# A helix-and-strand minibinder against signal peptidase I

The starting design is a 64-residue minibinder that lays a short strand against signal peptidase I from an uncultured Acetatifactor species, with helices supporting it on either side.

Target sequence: MIKRKSIFTIIAVVLLTFYISRYYYQVCLIHGSSMEPAYHSWQLTLIDRRSAIPQPGTVIAVRCQELNATIVKRVVAVPGDTLFIQNGFLYVNGAKSPAVSPAAYYEYAGIAADVITLKEGEYFVLGDNCSESIDSRNESVGIISAQDILGEIIPQRSSW

Starting design: MHDMVEAFFVIERLSRRARRGEALSPAEEREYKDALRRFNRLLRANMGIRLVYADRDAELLRHQ

A model of the two together, with the target as the first chain:
Amino acid sequence: MIKRKSIFTIIAVVLLTFYISRYYYQVCLIHGSSMEPAYHSWQLTLIDRRSAIPQPGTVIAVRCQELNATIVKRVVAVPGDTLFIQNGFLYVNGAKSPAVSPAAYYEYAGIAADVITLKEGEYFVLGDNCSESIDSRNESVGIISAQDILGEIIPQRSSW
Amino acid sequence: MHDMVEAFFVIERLSRRARRGEALSPAEEREYKDALRRFNRLLRANMGIRLVYADRDAELLRHQ
């Protein structure tokens, strides 16, 4: 009898944990190569829906309304930052940024060819595979609003 | 399940051709877009998995 109650308690805890996990996390499947080498096409990952405010270097899932799609990109600048891309390099707050990796080279600057100052709730994101990425440099994605961020990708990986 | 597999094969066939530099016709682009939407819908409905885009294919979805 005591063993039966303990078994039911264990089962209830497992079910409750699974239930809670399903509402806090979203399983997702990555399609495409813009985040290589950190993430690969057809890779399963999780979105942490309760994740904290993203910091530079964080990989996030973002709802892009203009594309009617959810995209995955890396945050390179956060609210209050000033940024631009010049001569293939990203500058944030006046300093050269490693951006997505030390080897990143941005032949296409897009909207970041002009200086951008991010307002409250605004983010700038880039794909790790610069030449294959449609990201904040492109007008179709542009500056990301915090309300469109679904959460951080788990596991967080670097393209180093 | 057949519908998911069919959608996957369309996605892979057309994306492989595009990676080789082959231009897709407007009909093929529409077919590719429909396959992506169908695959994403079936993934969510059957498995609770969301398709997230990490390439230029997201641009195709912009035009409905």
């Amino acid at each position: 009898m005591i063993k039966r109650k303990s078994i039911f308690t264990i089962i209830a805890v497992v079910l409750l944990t699974f239930y809670i996990s399903r509402y806090y996390y979203q399983v997702c499947l990555i399609h495409g190569s813009s985040m290589e080498p950190a993430y690969h096409s057809w890779q399963l990952t999780l979105i942490d829906r309760r994740s904290a405010i993203p910091q530079p270097g964080t990989v996030i899932a973002v709802r892009c309304q203009e594309l009617n799609a959810t995209i995955v990109k890396r945050v390179v600048a956060v609210p209050g930052d000033t940024l631009f891309i010049q001569n293939g390099f990203l500058y944030v707050n006046g300093a050269k940024s490693p951006a997505v990796s030390p080897a990143a080279y941005y032949e296409y600057a897009g909207i970041a060819a002009d200086v951008i100052t991010l307002k409250e709730g605004e983010y700038f994101v880039l794909g790790d595979n610069c030449s294959e990425s449609i990201d904040s440099r492109n007008e179709s994605v542009g500056i990301i609003s915090a309300q469109d961020i679904l959460g951080e990708i788990i596991p967080q990986r670097s393209s180093w | 399940m057949h519908d998911m597999v069919e959608a996957f094969f369309v996605i892979e066939r057309l994306s492989r051709r595009a990676r080789r530099g082959e231009a897709l016709s407007p009909a093929e682009e529409r077919e590719y877009k429909d396959a992506l939407r169908r695959f994403n819908r079936l993934l969510r409905a059957n498995m609770g998995i969301r398709l997230v885009y990490a390439d230029r294919d997201a641009e195709l979805l912009r035009h409905q």

Binder residues 50 to 54 form backbone hydrogen bonds with target V27, L29, H31, S33 and S34 on one side and T70 and V72 on the other. The binder's first two helices cover target W42 and L29, while its third reaches target I134. All structures and binding outcomes here are computed, not measured.

## L51S and L61F

The first design combines L51S and L61F, and its predicted binding is far weaker than that of the starting design, our incumbent. Binder L51 rests on target L29 and H31, whereas L61, in the third helix, only grazes target L67 and A69. The variant has no reliable pose. Serine would remove nonpolar contact from the strand, but the bulkier phenylalanine may also contribute.

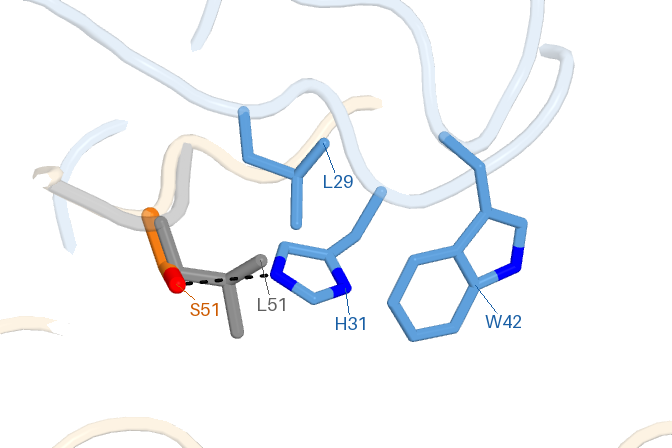
L51S beside target L29, H31 and W42, with the old side chain gray, the new one orange and target residues blue. Here and below, any dashes link polar atoms that lie close in one sampled model; only those that persist from model to model count as bonds in the text.

## L51E

Following L51E, the binder is predicted to bind more weakly, and its placement becomes uncertain. This lone replacement puts a carboxylate where leucine covered target L29, and partly burying that charge is probably costly.

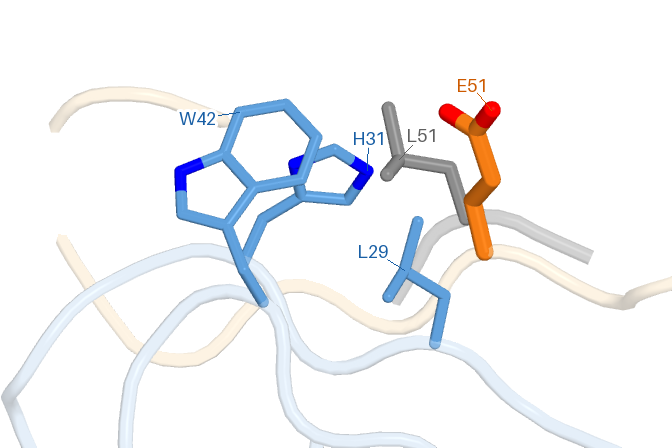
L51E with target L29, H31 and W42.

## A58V

In terms of predicted binding, A58V makes the binder superior to the incumbent. In the third helix, alanine hardly reaches target L67 and I71. Valine packs against target L67 and I134, plausibly filling a hydrophobic gap, and binder D55 gains a hydrogen bond to target H31. V58 is carried forward.

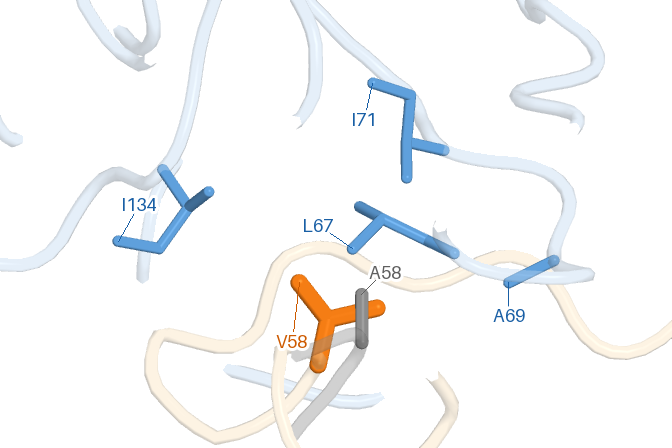
A58V among target L67, A69, I71 and I134.

## A54R and E59R

The next design carries A54R and E59R, and its computed binding is far weaker. Binder A54 lies against target G32, its backbone bonded to target H31, S33 and S34, so there is probably little room for arginine. Binder E59 touches target I134 and hydrogen-bonds to S140, an arrangement that charge reversal could upset. With no dependable pose, the two effects cannot be separated.

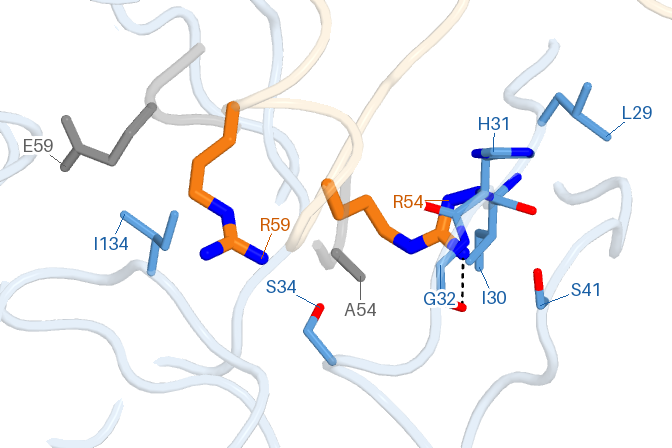
A54R and E59R near target H31, G32, S34 and I134.

## F8D and L61N

After F8D and L61N, predicted binding falls sharply and no convincing pose remains. Binder F8, in the first helix, packs against target W42, and a short, charged aspartate would cover that indole poorly. Binder L61 only brushes target residues 67 to 69, although its replacement may matter too.

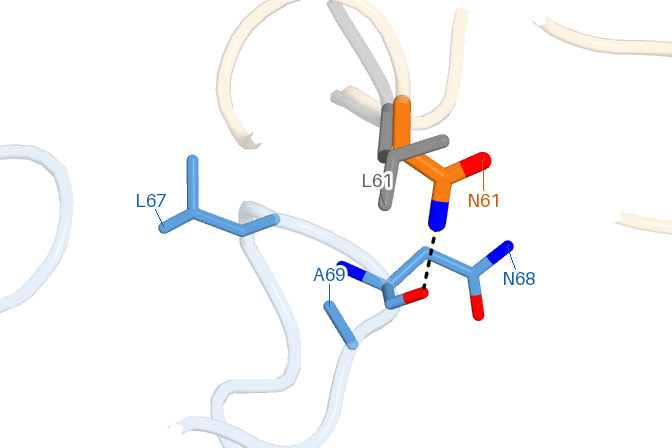
L61N beside target L67, N68 and A69.

## D55S and L61M

D55S with L61M is expected to make the binder superior to the incumbent. In the loop after the strand, binder D55 hydrogen-bonds to target H31 and packs against H31 and G32; serine keeps only the packing on H31. Methionine, like leucine, just skims target L67 and N68. These contacts do not explain the gain, but both replacements are kept.

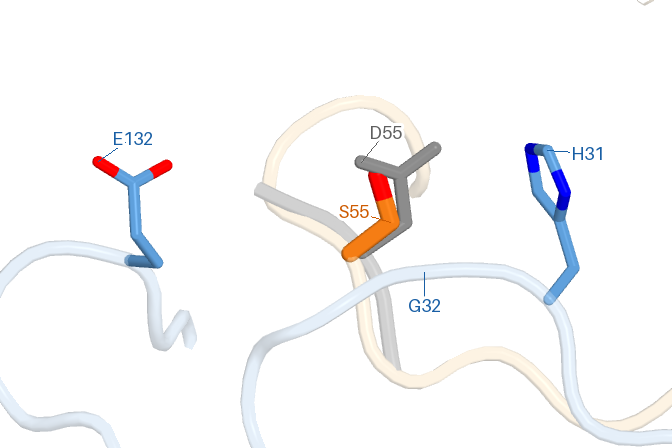
D55S with target H31, G32 and E132.

## N40R and R50P

For the design with N40R and R50P, modelled binding is far weaker, without a trustworthy pose. Binder N40, in the second helix, has no persistent target contact. Binder R50 pairs its backbone with target V27 and L29 and packs against Q26, T70 and L150. Proline lacks an amide hydrogen and fits strands poorly, making it the likelier cause.

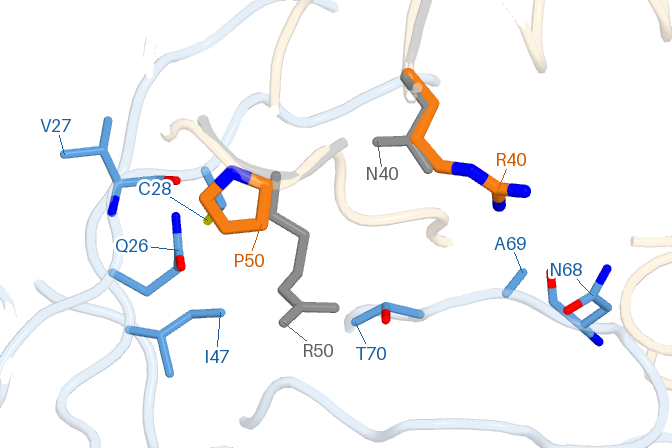
R50P and N40R laid onto the earlier design's pose, near target Q26, V27, N68 and T70.

## Y32F and I49L

Following Y32F and I49L, the binder is predicted to bind much more weakly and has no settled position. In the incumbent, binder Y32 hydrogen-bonds from the second helix to target H31, while I49, just before the strand, nestles against target V27, C28 and L44. Phenylalanine removes the hydroxyl and leucine moves a branch point; either conservative change could be responsible.

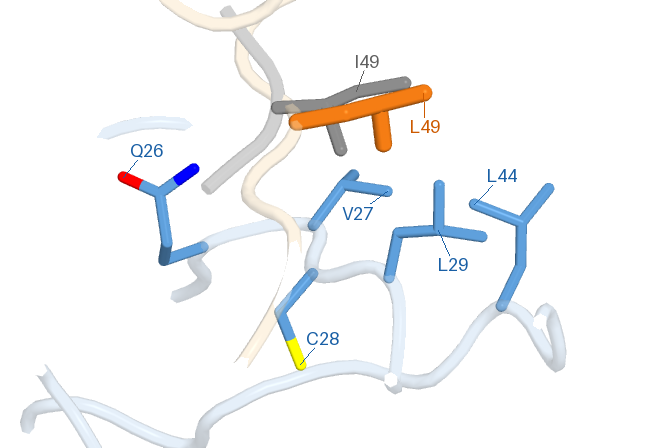
I49L laid onto the earlier design's pose, beside target V27, C28 and L44.

## I11L and L51M

I11L together with L51M leaves predicted binding far inferior to the incumbent's. Binder I11 contacts target W42 from the first helix, and L51 contacts target L29 and H31. No credible pose emerges although both replacements are hydrophobic, suggesting that shape matters at one or both positions.

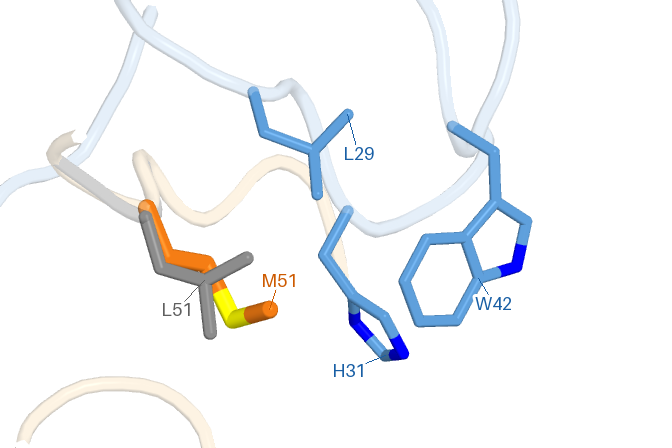
L51M with target L29, H31 and W42.

## F8R and L14Y

With F8R and L14Y, both in the first helix, computed binding is stronger. Arginine retains phenylalanine's packing on target W42; unlike aspartate, it offers a long aliphatic stem and a cation suited to an aromatic face. Neither residue at binder position 14 steadily touches the target, while binder H63 gains backbone hydrogen bonding with target E66. The credit cannot be divided, and both replacements stay.

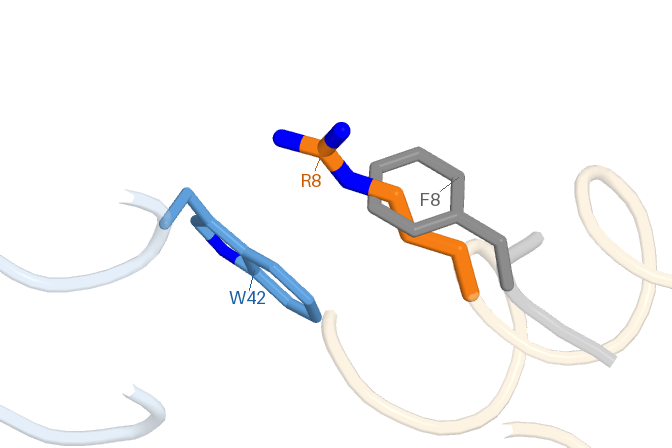
F8R against target W42.

## V52P and A54S

Following V52P and A54S, predicted binding is much weaker and the pose is unresolved. Binder V52 packs against target C28, I30, T70 and V72 and pairs its backbone with L29 and H31, a pairing proline would be expected to disrupt. Serine also adds bulk where binder A54 bonds to target H31, S33 and S34.

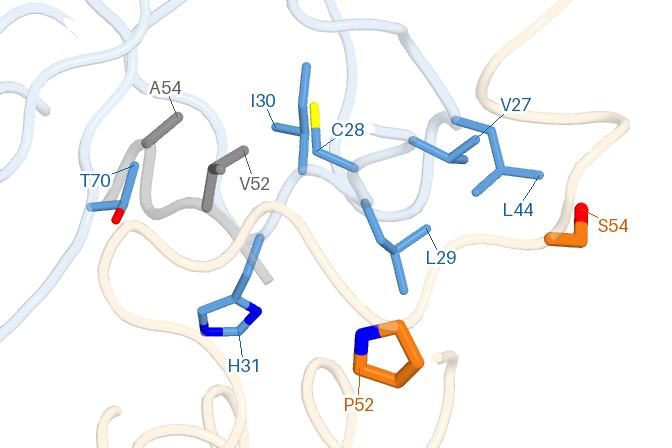
V52P and A54S laid onto the earlier design's pose, near target C28, L29, I30, H31 and T70.

## R8M and L51S

R8M with L51S makes the binder far inferior in predicted binding, with no reliable placement. Binder R8 lies on target W42, and L51 on target L29 and H31. Serine at 51 has now accompanied a large loss with different partners, which implicates the missing leucine without clearing methionine at 8.

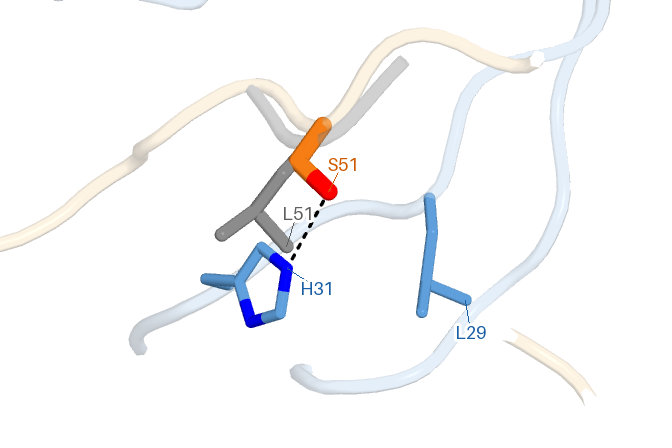
L51S beside target L29 and H31.

## N40R and Y53F

The design combining N40R and Y53F has stronger predicted binding than the incumbent. Arginine reaches the backbone of target N68, forming a hydrogen bond that asparagine lacked. Phenylalanine preserves tyrosine's packing on target H31 and A69 and its backbone pairing with T70 and V72, so the hydroxyl seems dispensable. Binder R62 trades packing on target L67 for backbone hydrogen bonding, and binder L51 loses contact with target H31.

Neither replacement is tested alone, and both are retained. That R40 is tolerated here further implicates R50P in the earlier loss.

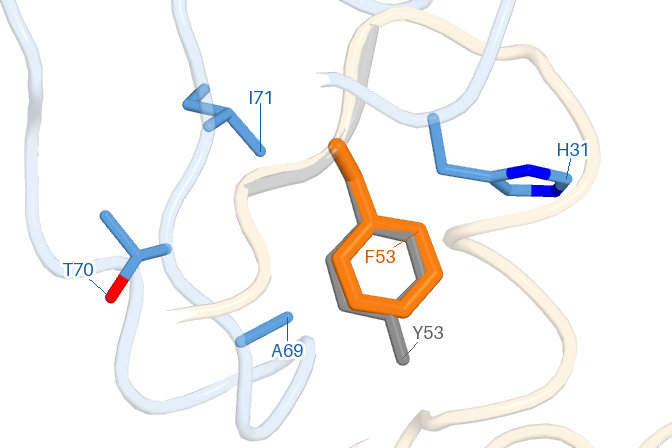
Y53F with target H31, A69, T70 and I71.

## L51F

Following L51F, the binder is predicted to bind about as strongly as before. Leucine now touches only target L29, whereas phenylalanine also reaches H31 and W42. Binder R50 gains packing on target C28 but approaches the like-charged target R49, and binder A54 loses contact with target G32. These shifts may offset one another, and the incumbent keeps L51.

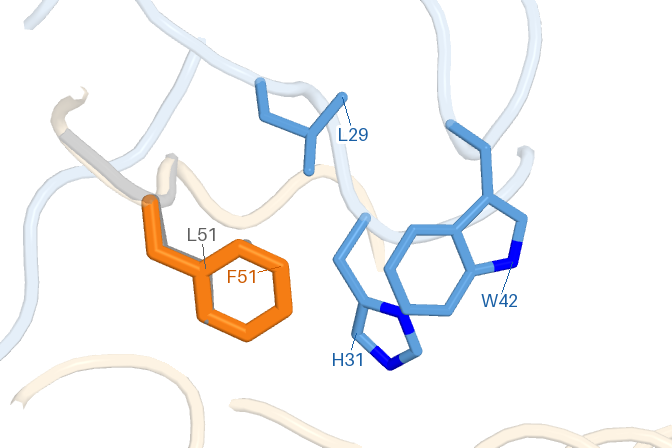
L51F against target L29, H31 and W42.

## G48A and R50H

G48A with R50H is predicted to make the binder far inferior, and no firm pose results. Binder G48 hydrogen-bonds through its backbone to target Q26, perhaps in a loop conformation that alanine resists. Histidine could preserve the strand pairing at 50, but may not reproduce arginine's extended packing on target Q26, T70 and L150.

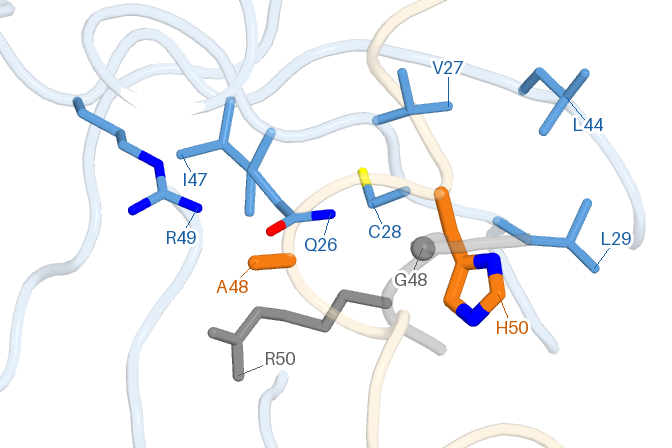
R50H and G48A laid onto the earlier design's pose, near target Q26, V27, L29 and R49.

## I49R

The I49R design has far weaker computed binding and cannot be placed with confidence. Binder I49 sits against target V27, C28, L29 and L44, a nonpolar patch that probably accommodates a long, charged side chain poorly.

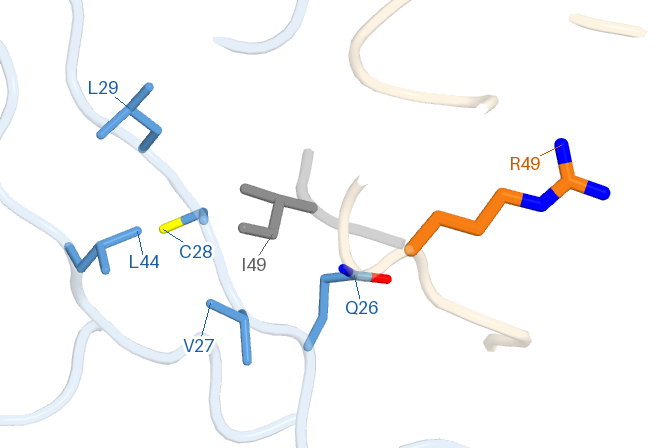
I49R laid onto the earlier design's pose, beside target V27, C28, L29 and L44.

## What the target wants

The best design carries F8R, L14Y, N40R, Y53F, D55S, A58V and L61M. Its interface is confidently modelled, and its predicted binding is far stronger than at the start.

Final design: MHDMVEARFVIERYSRRARRGEALSPAEEREYKDALRRFRRLLRANMGIRLVFASRDVELMRHQ

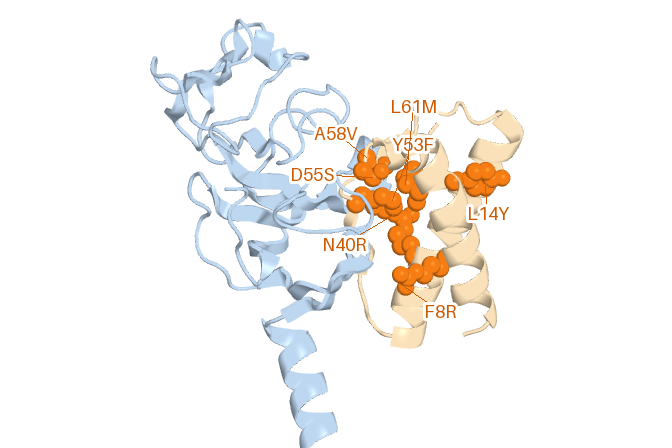
The whole final complex, target pale blue and binder pale orange, with side chains that differ from the start as orange spheres.

The predictions favor an intact binder segment from 48 to 54, paired through its backbone with the target on both sides. They favor keeping glycine at 48, isoleucine at 49 against target V27 and L44, arginine at 50, valine at 52 and a small alanine at 54. Position 51 suits leucine or phenylalanine over target L29, and 53 accepts either tyrosine or phenylalanine.

Around this core, valine at binder position 58, between target L67 and I134, is the only gain traced to a single replacement. The favored design also covers target W42 with R8, I11 and F39, and offers hydrogen bonds from Y32 to target H31 and from R40 to the backbone of target N68.

The predictions argue against charge at binder positions 49 and 51. Evidence from paired replacements also disfavors proline in the strand, serine at 51, larger residues at 54 and aspartate at 8, and cautions that even conservative changes near the strand can be costly.